# Substitutions in an antibody Fv against a VapC family toxin

The target is a VapC family toxin from a type II toxin-antitoxin system of Caldicellulosiruptor.

Target sequence: MRKNNKKILKLIDANVILRFLLNDIAELNQIAKEIIKNNEVLILNEVVAEIVYVLEKVYKVERKNICNTLIKLFNHPNIFVQDLEMLTEAFKFYADKSIDFVDAILVAQNKCKGYTVYTFDKKLEKHLHS

Starting Fv, numbered sequentially along each chain: VH: QVQLVQSGAEVKKPGSSVKVSCKSSGGDSDGPNISWVRQAPGQGLDWMGGILSKLNNAAYAQKFQGRVTISADIFSNTAYMELNSLTSEDTAVYFCARMVEYDGNYLFDVWGQGTTVTVSS VL: QSALTQPPAVSGTPGQRVTISCSGSDSKFGNVDFNWYQQFPGTAPKLLIYSNNKRPSVVPDRFSGSKSGTSASLAISGLQSEDEAEYYCAAGPGFPEETVFGGGTQLTVL

All structures and binding outcomes are computed predictions, not measurements.

## VH V100R

The VH V100R variant's predicted affinity for the target is maintained. V100, in CDR-H3, rests against target D24, and the longer arginine keeps this contact while reaching target A26. VH L55 also gains contact with target L22. Arginine could in principle pair with the aspartate, but no salt bridge appears, which may be why the added charge brings no advantage. The starting design remains the parent.

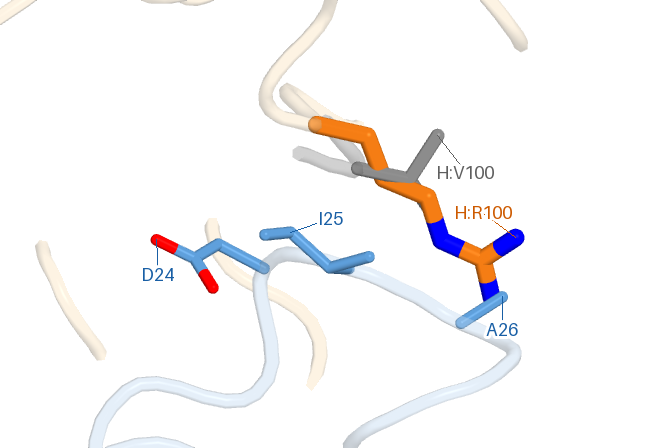
VH V100R with target D24, I25 and A26, showing the old side chain in gray, the new one in orange and target residues in blue. Each close-up shows one of several predicted models, with close polar atoms joined by dashes; only those that persist from model to model count as bonds in the text.

## VH S29T

By the model's reckoning, the VH S29T variant is about as good a binder as the parent. Neither serine nor threonine makes a persistent target contact from this CDR-H1 position, so the extra methyl group probably has little to act on. The contact between VH L55 and target L22 appears again, without evident benefit, and serine is retained.

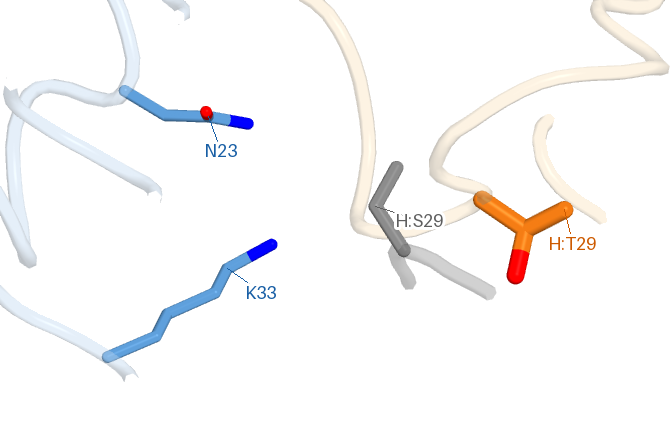
VH S29T with target N23 and K33.

## VH E101A

In silico, VH E101A should greatly raise affinity for the target. E101, in CDR-H3, forms a salt bridge with target R19, but also lies against the like-charged target D24. Alanine gives up the salt bridge and sits against target D24 and I25, with a hydrogen bond between its backbone and that of D24. VH L55 also gains contact with target L21 and L22.

Relief of charge repulsion, together with a closer fit of the backbones, plausibly outweighs the lost ion pair. This variant becomes the parent.

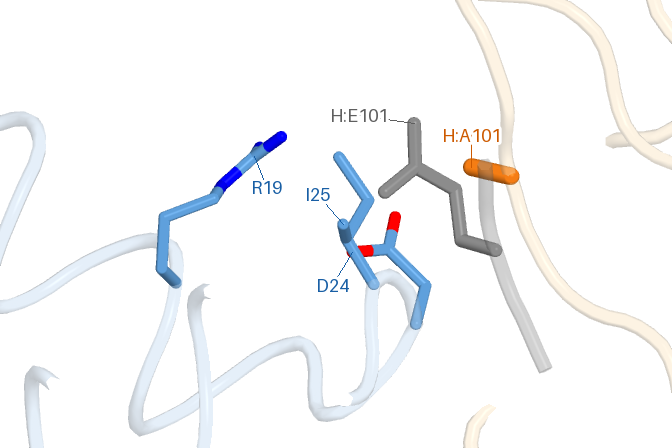
VH E101A with target R19, D24 and I25.

## VL G30A

Predicted affinity is essentially unchanged in the VL G30A variant. This CDR-L1 position has no stable contact with the target as either glycine or alanine. The added methyl group and reduced backbone freedom appear to be tolerated, but the substitution is not carried forward.

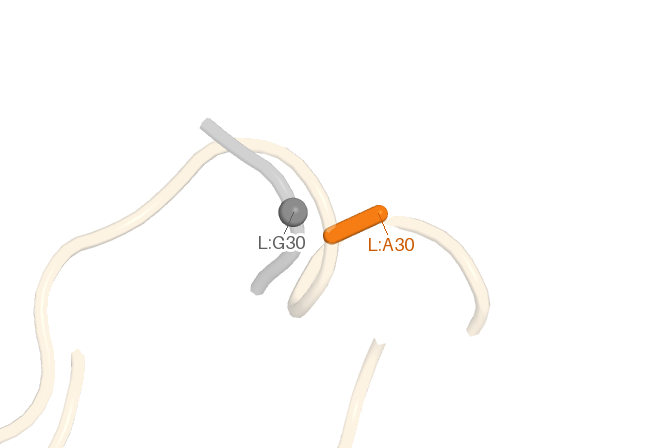
VL G30A, with no target residue near enough to be drawn.

## VH L52K

The model rates the VH L52K variant a far weaker binder than the parent. L52, in CDR-H2, only grazes target L22 and Y59. The lysine variant cannot be placed reliably on the target, so its contacts are unknown. One possible explanation is that a charged amine is costly to bury beside these largely nonpolar side chains, although the light contacts of leucine do not by themselves explain so large a loss. Leucine stays.

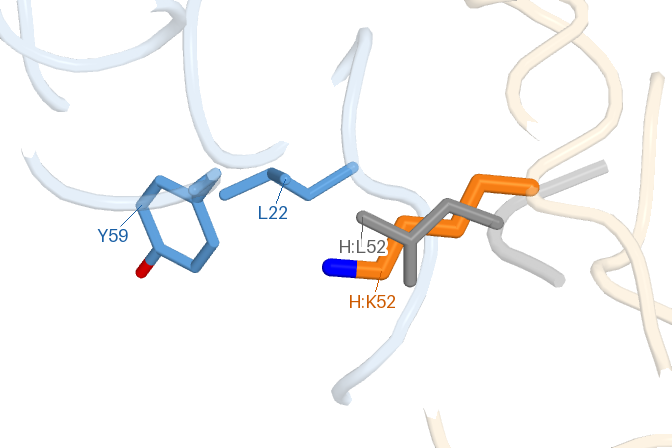
VH L52K with target L22 and Y59.

## VH K54W

VH K54W is computed to lower affinity for the target. In the parent, this CDR-H2 lysine donates a hydrogen bond to the backbone of target F20 and lies along target N23. Tryptophan exchanges these interactions for contact with target L21. The added nonpolar surface apparently does not compensate for the hydrogen bond made by the flexible lysine, and the parent is kept.

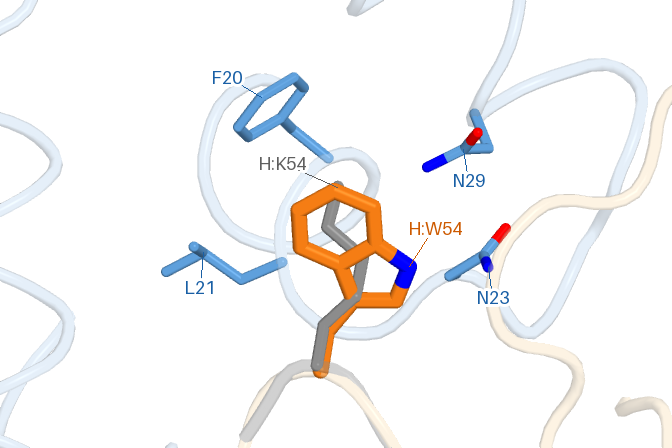
VH K54W with target F20, L21, N23 and N29.

## VL F95W

The VL F95W variant's predicted affinity for the target increases. F95, in CDR-L3, makes only marginal contact with target Y59, whereas tryptophan packs against it. The larger indole probably spans a gap that the phenyl ring leaves open. In contrast to VH K54W, this substitution extends an existing aromatic contact without sacrificing a hydrogen bond. It joins VH E101A in the parent.

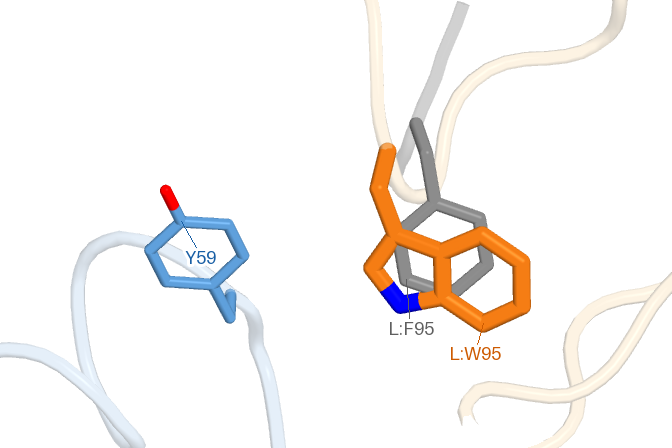
VL F95W with target Y59.

## VH D28S

As modelled, the VH D28S variant binds about as well as the parent. D28, in CDR-H1, brushes target Q30 and K33, and serine retains only a faint contact with K33. The aspartate has no salt bridge to that lysine in this parent, which may explain why its charge is dispensable here. The substitution is not adopted.

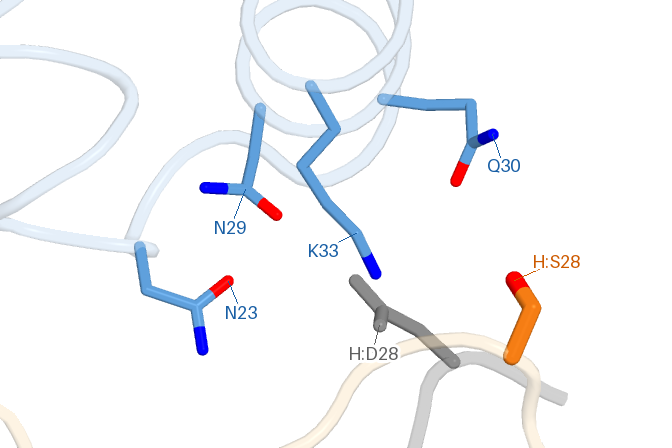
VH D28S with target N23, N29, Q30 and K33.

## VH G31Q

In silico, VH G31Q should not appreciably alter affinity. G31, in CDR-H1, hydrogen-bonds to target N23 through its own backbone, and glutamine does the same. There seems to be room for a longer side chain, but it finds no new partner on the target. The parent keeps glycine.

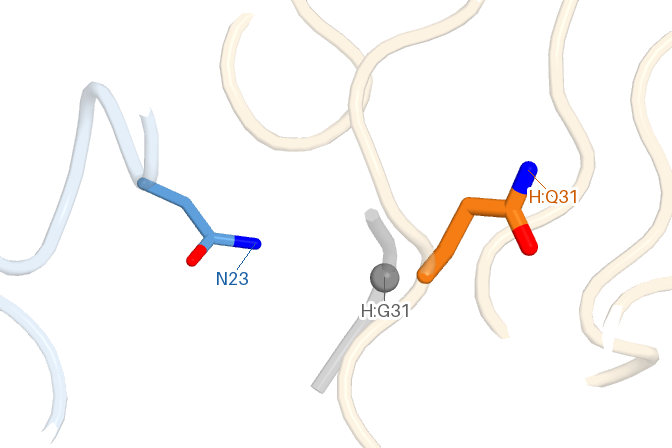
VH G31Q with target N23.

## VH N33T

Predicted affinity falls sharply in the VH N33T variant. The side chain of N33, in CDR-H1, hydrogen-bonds to the backbone of target L22 and N23. Threonine preserves the bond to L22 but loses the bond to N23. Its short, branched side chain presumably cannot bridge this stretch of backbone as the asparagine amide does, suggesting that geometry matters here as well as polarity. Asparagine is retained.

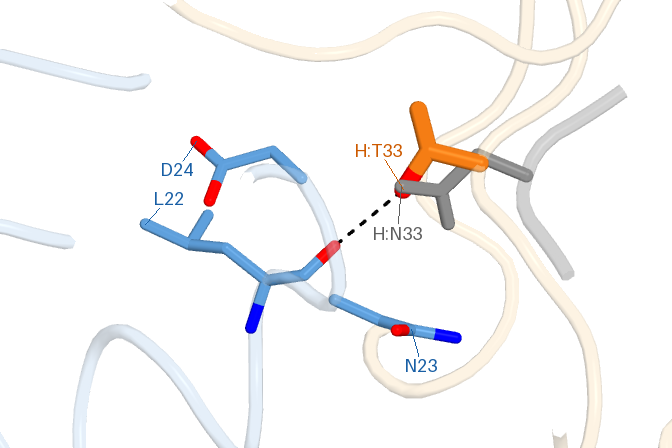
VH N33T with target L22, N23 and D24.

## VH L55M

By the model's reckoning, the VH L55M variant is a weaker binder than the parent. VH L55, in CDR-H2, occupies a mostly hydrophobic patch formed by target L21, L22, L55 and T69. Methionine stays in the patch, losing target L22 and picking up target V61. That exchange alone does not clearly explain the decline, but branched leucine may fit the site better than a more flexible, linear side chain. The parent is unchanged.

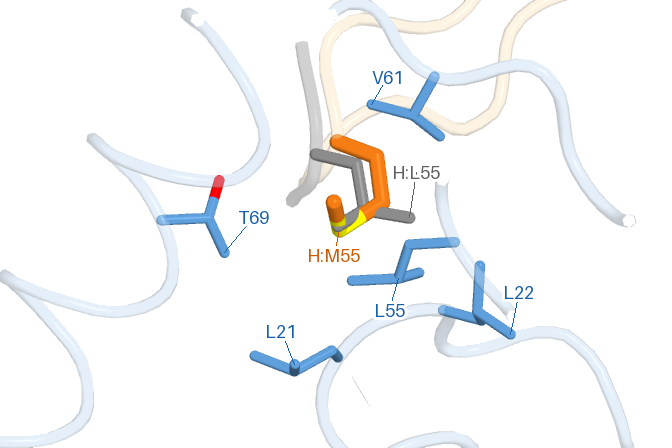
VH L55M with target L21, L22, L55, V61 and T69.

## VH N57Y

VH N57Y is expected to lower affinity for the target. N57, in CDR-H2, hydrogen-bonds to the backbone of target Y59 and rests against target V61. Tyrosine bonds instead to the backbone of target K60 and spreads over K60, V61 and E62, while the backbone of VH L55 gains a hydrogen bond to target N65.

The broader contact gives no obvious reason for the loss, though the rigid ring may be awkward to accommodate. The variant is set aside.

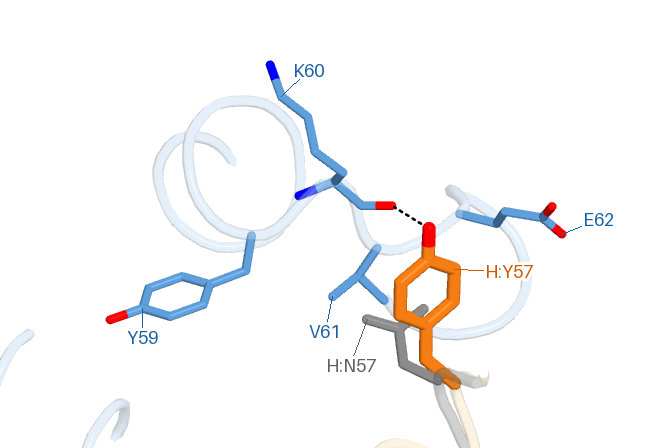
VH N57Y with target Y59, K60, V61 and E62.

## VH D30E

The VH D30E variant's computed affinity is maintained. This CDR-H1 residue uses its backbone to hydrogen-bond to target N23, whether it is aspartate or glutamate. As with VH G31Q, a contact made by the main chain appears to tolerate a change of side chain, and here the charge is conserved too. Aspartate stays.

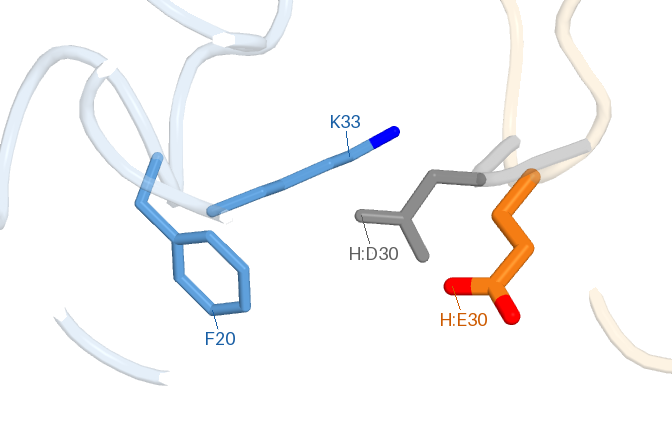
VH D30E with target F20 and K33.

## VH N57K

The model makes the VH N57K variant a weaker binder than the parent. Lysine lies against target K60 and hydrogen-bonds to its backbone, giving up asparagine's contacts with target Y59 and V61. Elsewhere, VH K54 loses its bond to the backbone of target F20, and VL W95 and P96 lose their packing against target Y59 and K60, respectively. VH I74 and F75 newly meet target K72.

These scattered changes suggest that the Fv shifts on the target at the expense of useful contacts. The substitution is not carried forward.

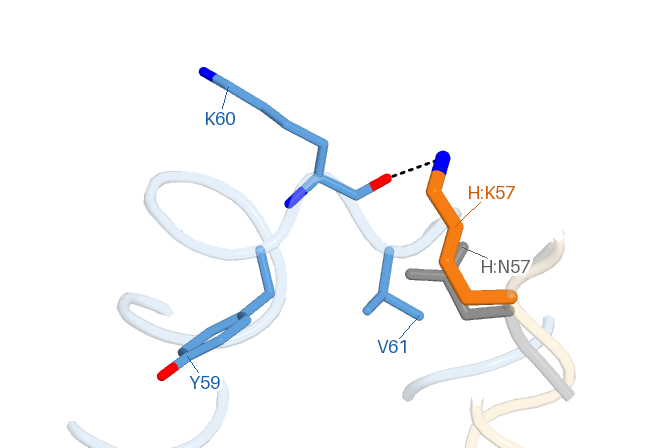
VH N57K with target Y59, K60 and V61.

## VH A101W

In silico, VH A101W should reduce affinity for the target. Like alanine, tryptophan at this CDR-H3 position touches target D24 and forms a backbone-to-backbone hydrogen bond with it, so the contacts do not account for the difference. Since alanine also outperforms glutamate here, a small, uncharged side chain may suit the site best. Alanine is retained.

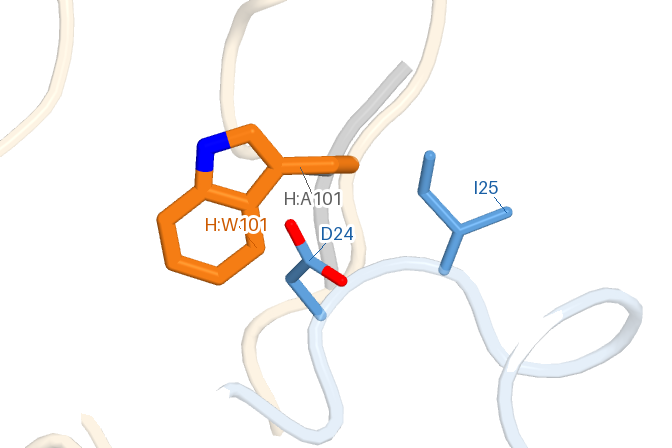
VH A101W with target D24 and I25.

## VH N57Q

The VH N57Q variant's predicted affinity increases greatly. Glutamine keeps the contact with target V61 and adds one with target E62. In place of asparagine's bond to the backbone of target Y59, it hydrogen-bonds to the backbone of target E62 and to target N65.

The extra methylene probably brings the amide, which can both donate and accept hydrogen bonds, within reach of better partners. Length alone is an unlikely explanation, because tyrosine and lysine are also longer than asparagine, yet both bond to target K60 and fare worse. This variant becomes the parent.

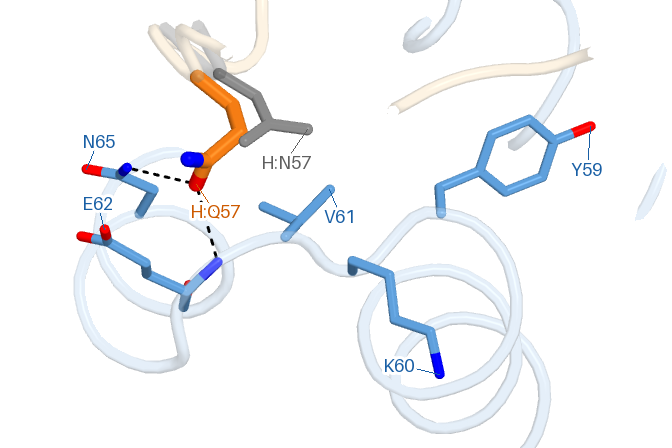
VH N57Q with target Y59, K60, V61, E62 and N65.

## VH N56D

As modelled, the VH N56D variant is about as good a binder as the parent. N56, in CDR-H2, hydrogen-bonds to target N65 through its own backbone, and the similarly sized aspartate preserves that bond. The new negative charge seems to matter little to this main-chain interaction. The parent keeps asparagine.

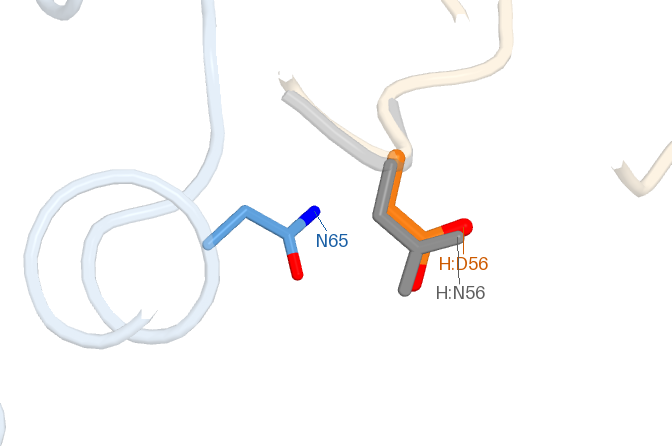
VH N56D with target N65.

## VH N57Q/E101A with VL F95W

The best design combines VH N57Q/E101A with VL F95W. It is predicted to bind far better than the starting Fv, and its interface is modelled with confidence.

Final sequence: VH: QVQLVQSGAEVKKPGSSVKVSCKSSGGDSDGPNISWVRQAPGQGLDWMGGILSKLNQAAYAQKFQGRVTISADIFSNTAYMELNSLTSEDTAVYFCARMVAYDGNYLFDVWGQGTTVTVSS VL: QSALTQPPAVSGTPGQRVTISCSGSDSKFGNVDFNWYQQFPGTAPKLLIYSNNKRPSVVPDRFSGSKSGTSASLAISGLQSEDEAEYYCAAGPGWPEETVFGGGTQLTVL

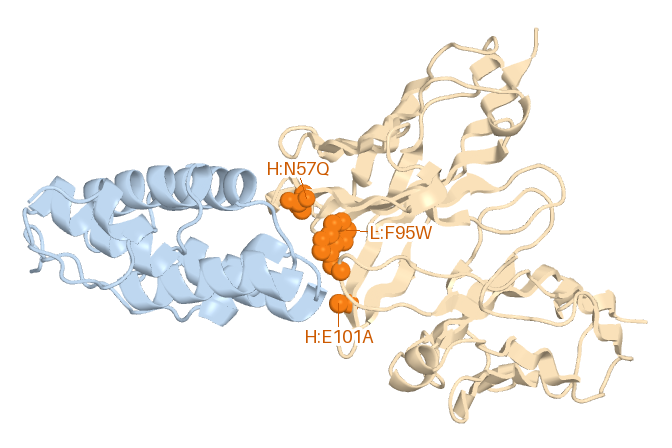
The final complex, with the target in pale blue, the Fv in pale orange and the side chains of VH N57Q/E101A and VL F95W as orange spheres.

The predictions favor a binder that engages target F20 to D24 and Y59 to N65, with polar side chains positioned to reach the target's backbone. Asparagine suits VH 33, where it bridges target L22 and N23, and lysine suits VH 54, where it reaches target F20. At VH 57 the preference is for glutamine, which bonds to target E62 and N65.

The favored nonpolar residues are leucine at VH 52, leucine at VH 55 in the patch around target L21 and L22, and tryptophan at VL 95, which in the final model both packs against target Y59 and bonds to its backbone. Beside target D24, the small, neutral alanine is preferred at VH 101. VH Y106 also bonds to target D24, and VL P96 rests against target K60, but neither is tested by substitution.

VH 30, 31 and 56 bond through their own backbones and tolerate the substitutions tried. VH D28 and D30 form salt bridges with target K33 in the final model, although their value in that design is untested. The predictions disfavor an acidic or bulky residue at VH 101, a positive charge at VH 52, tryptophan at VH 54, and tyrosine or lysine at VH 57. They also caution against seemingly conservative changes, such as VH N33T and VH L55M, where the shape of the side chain appears to matter.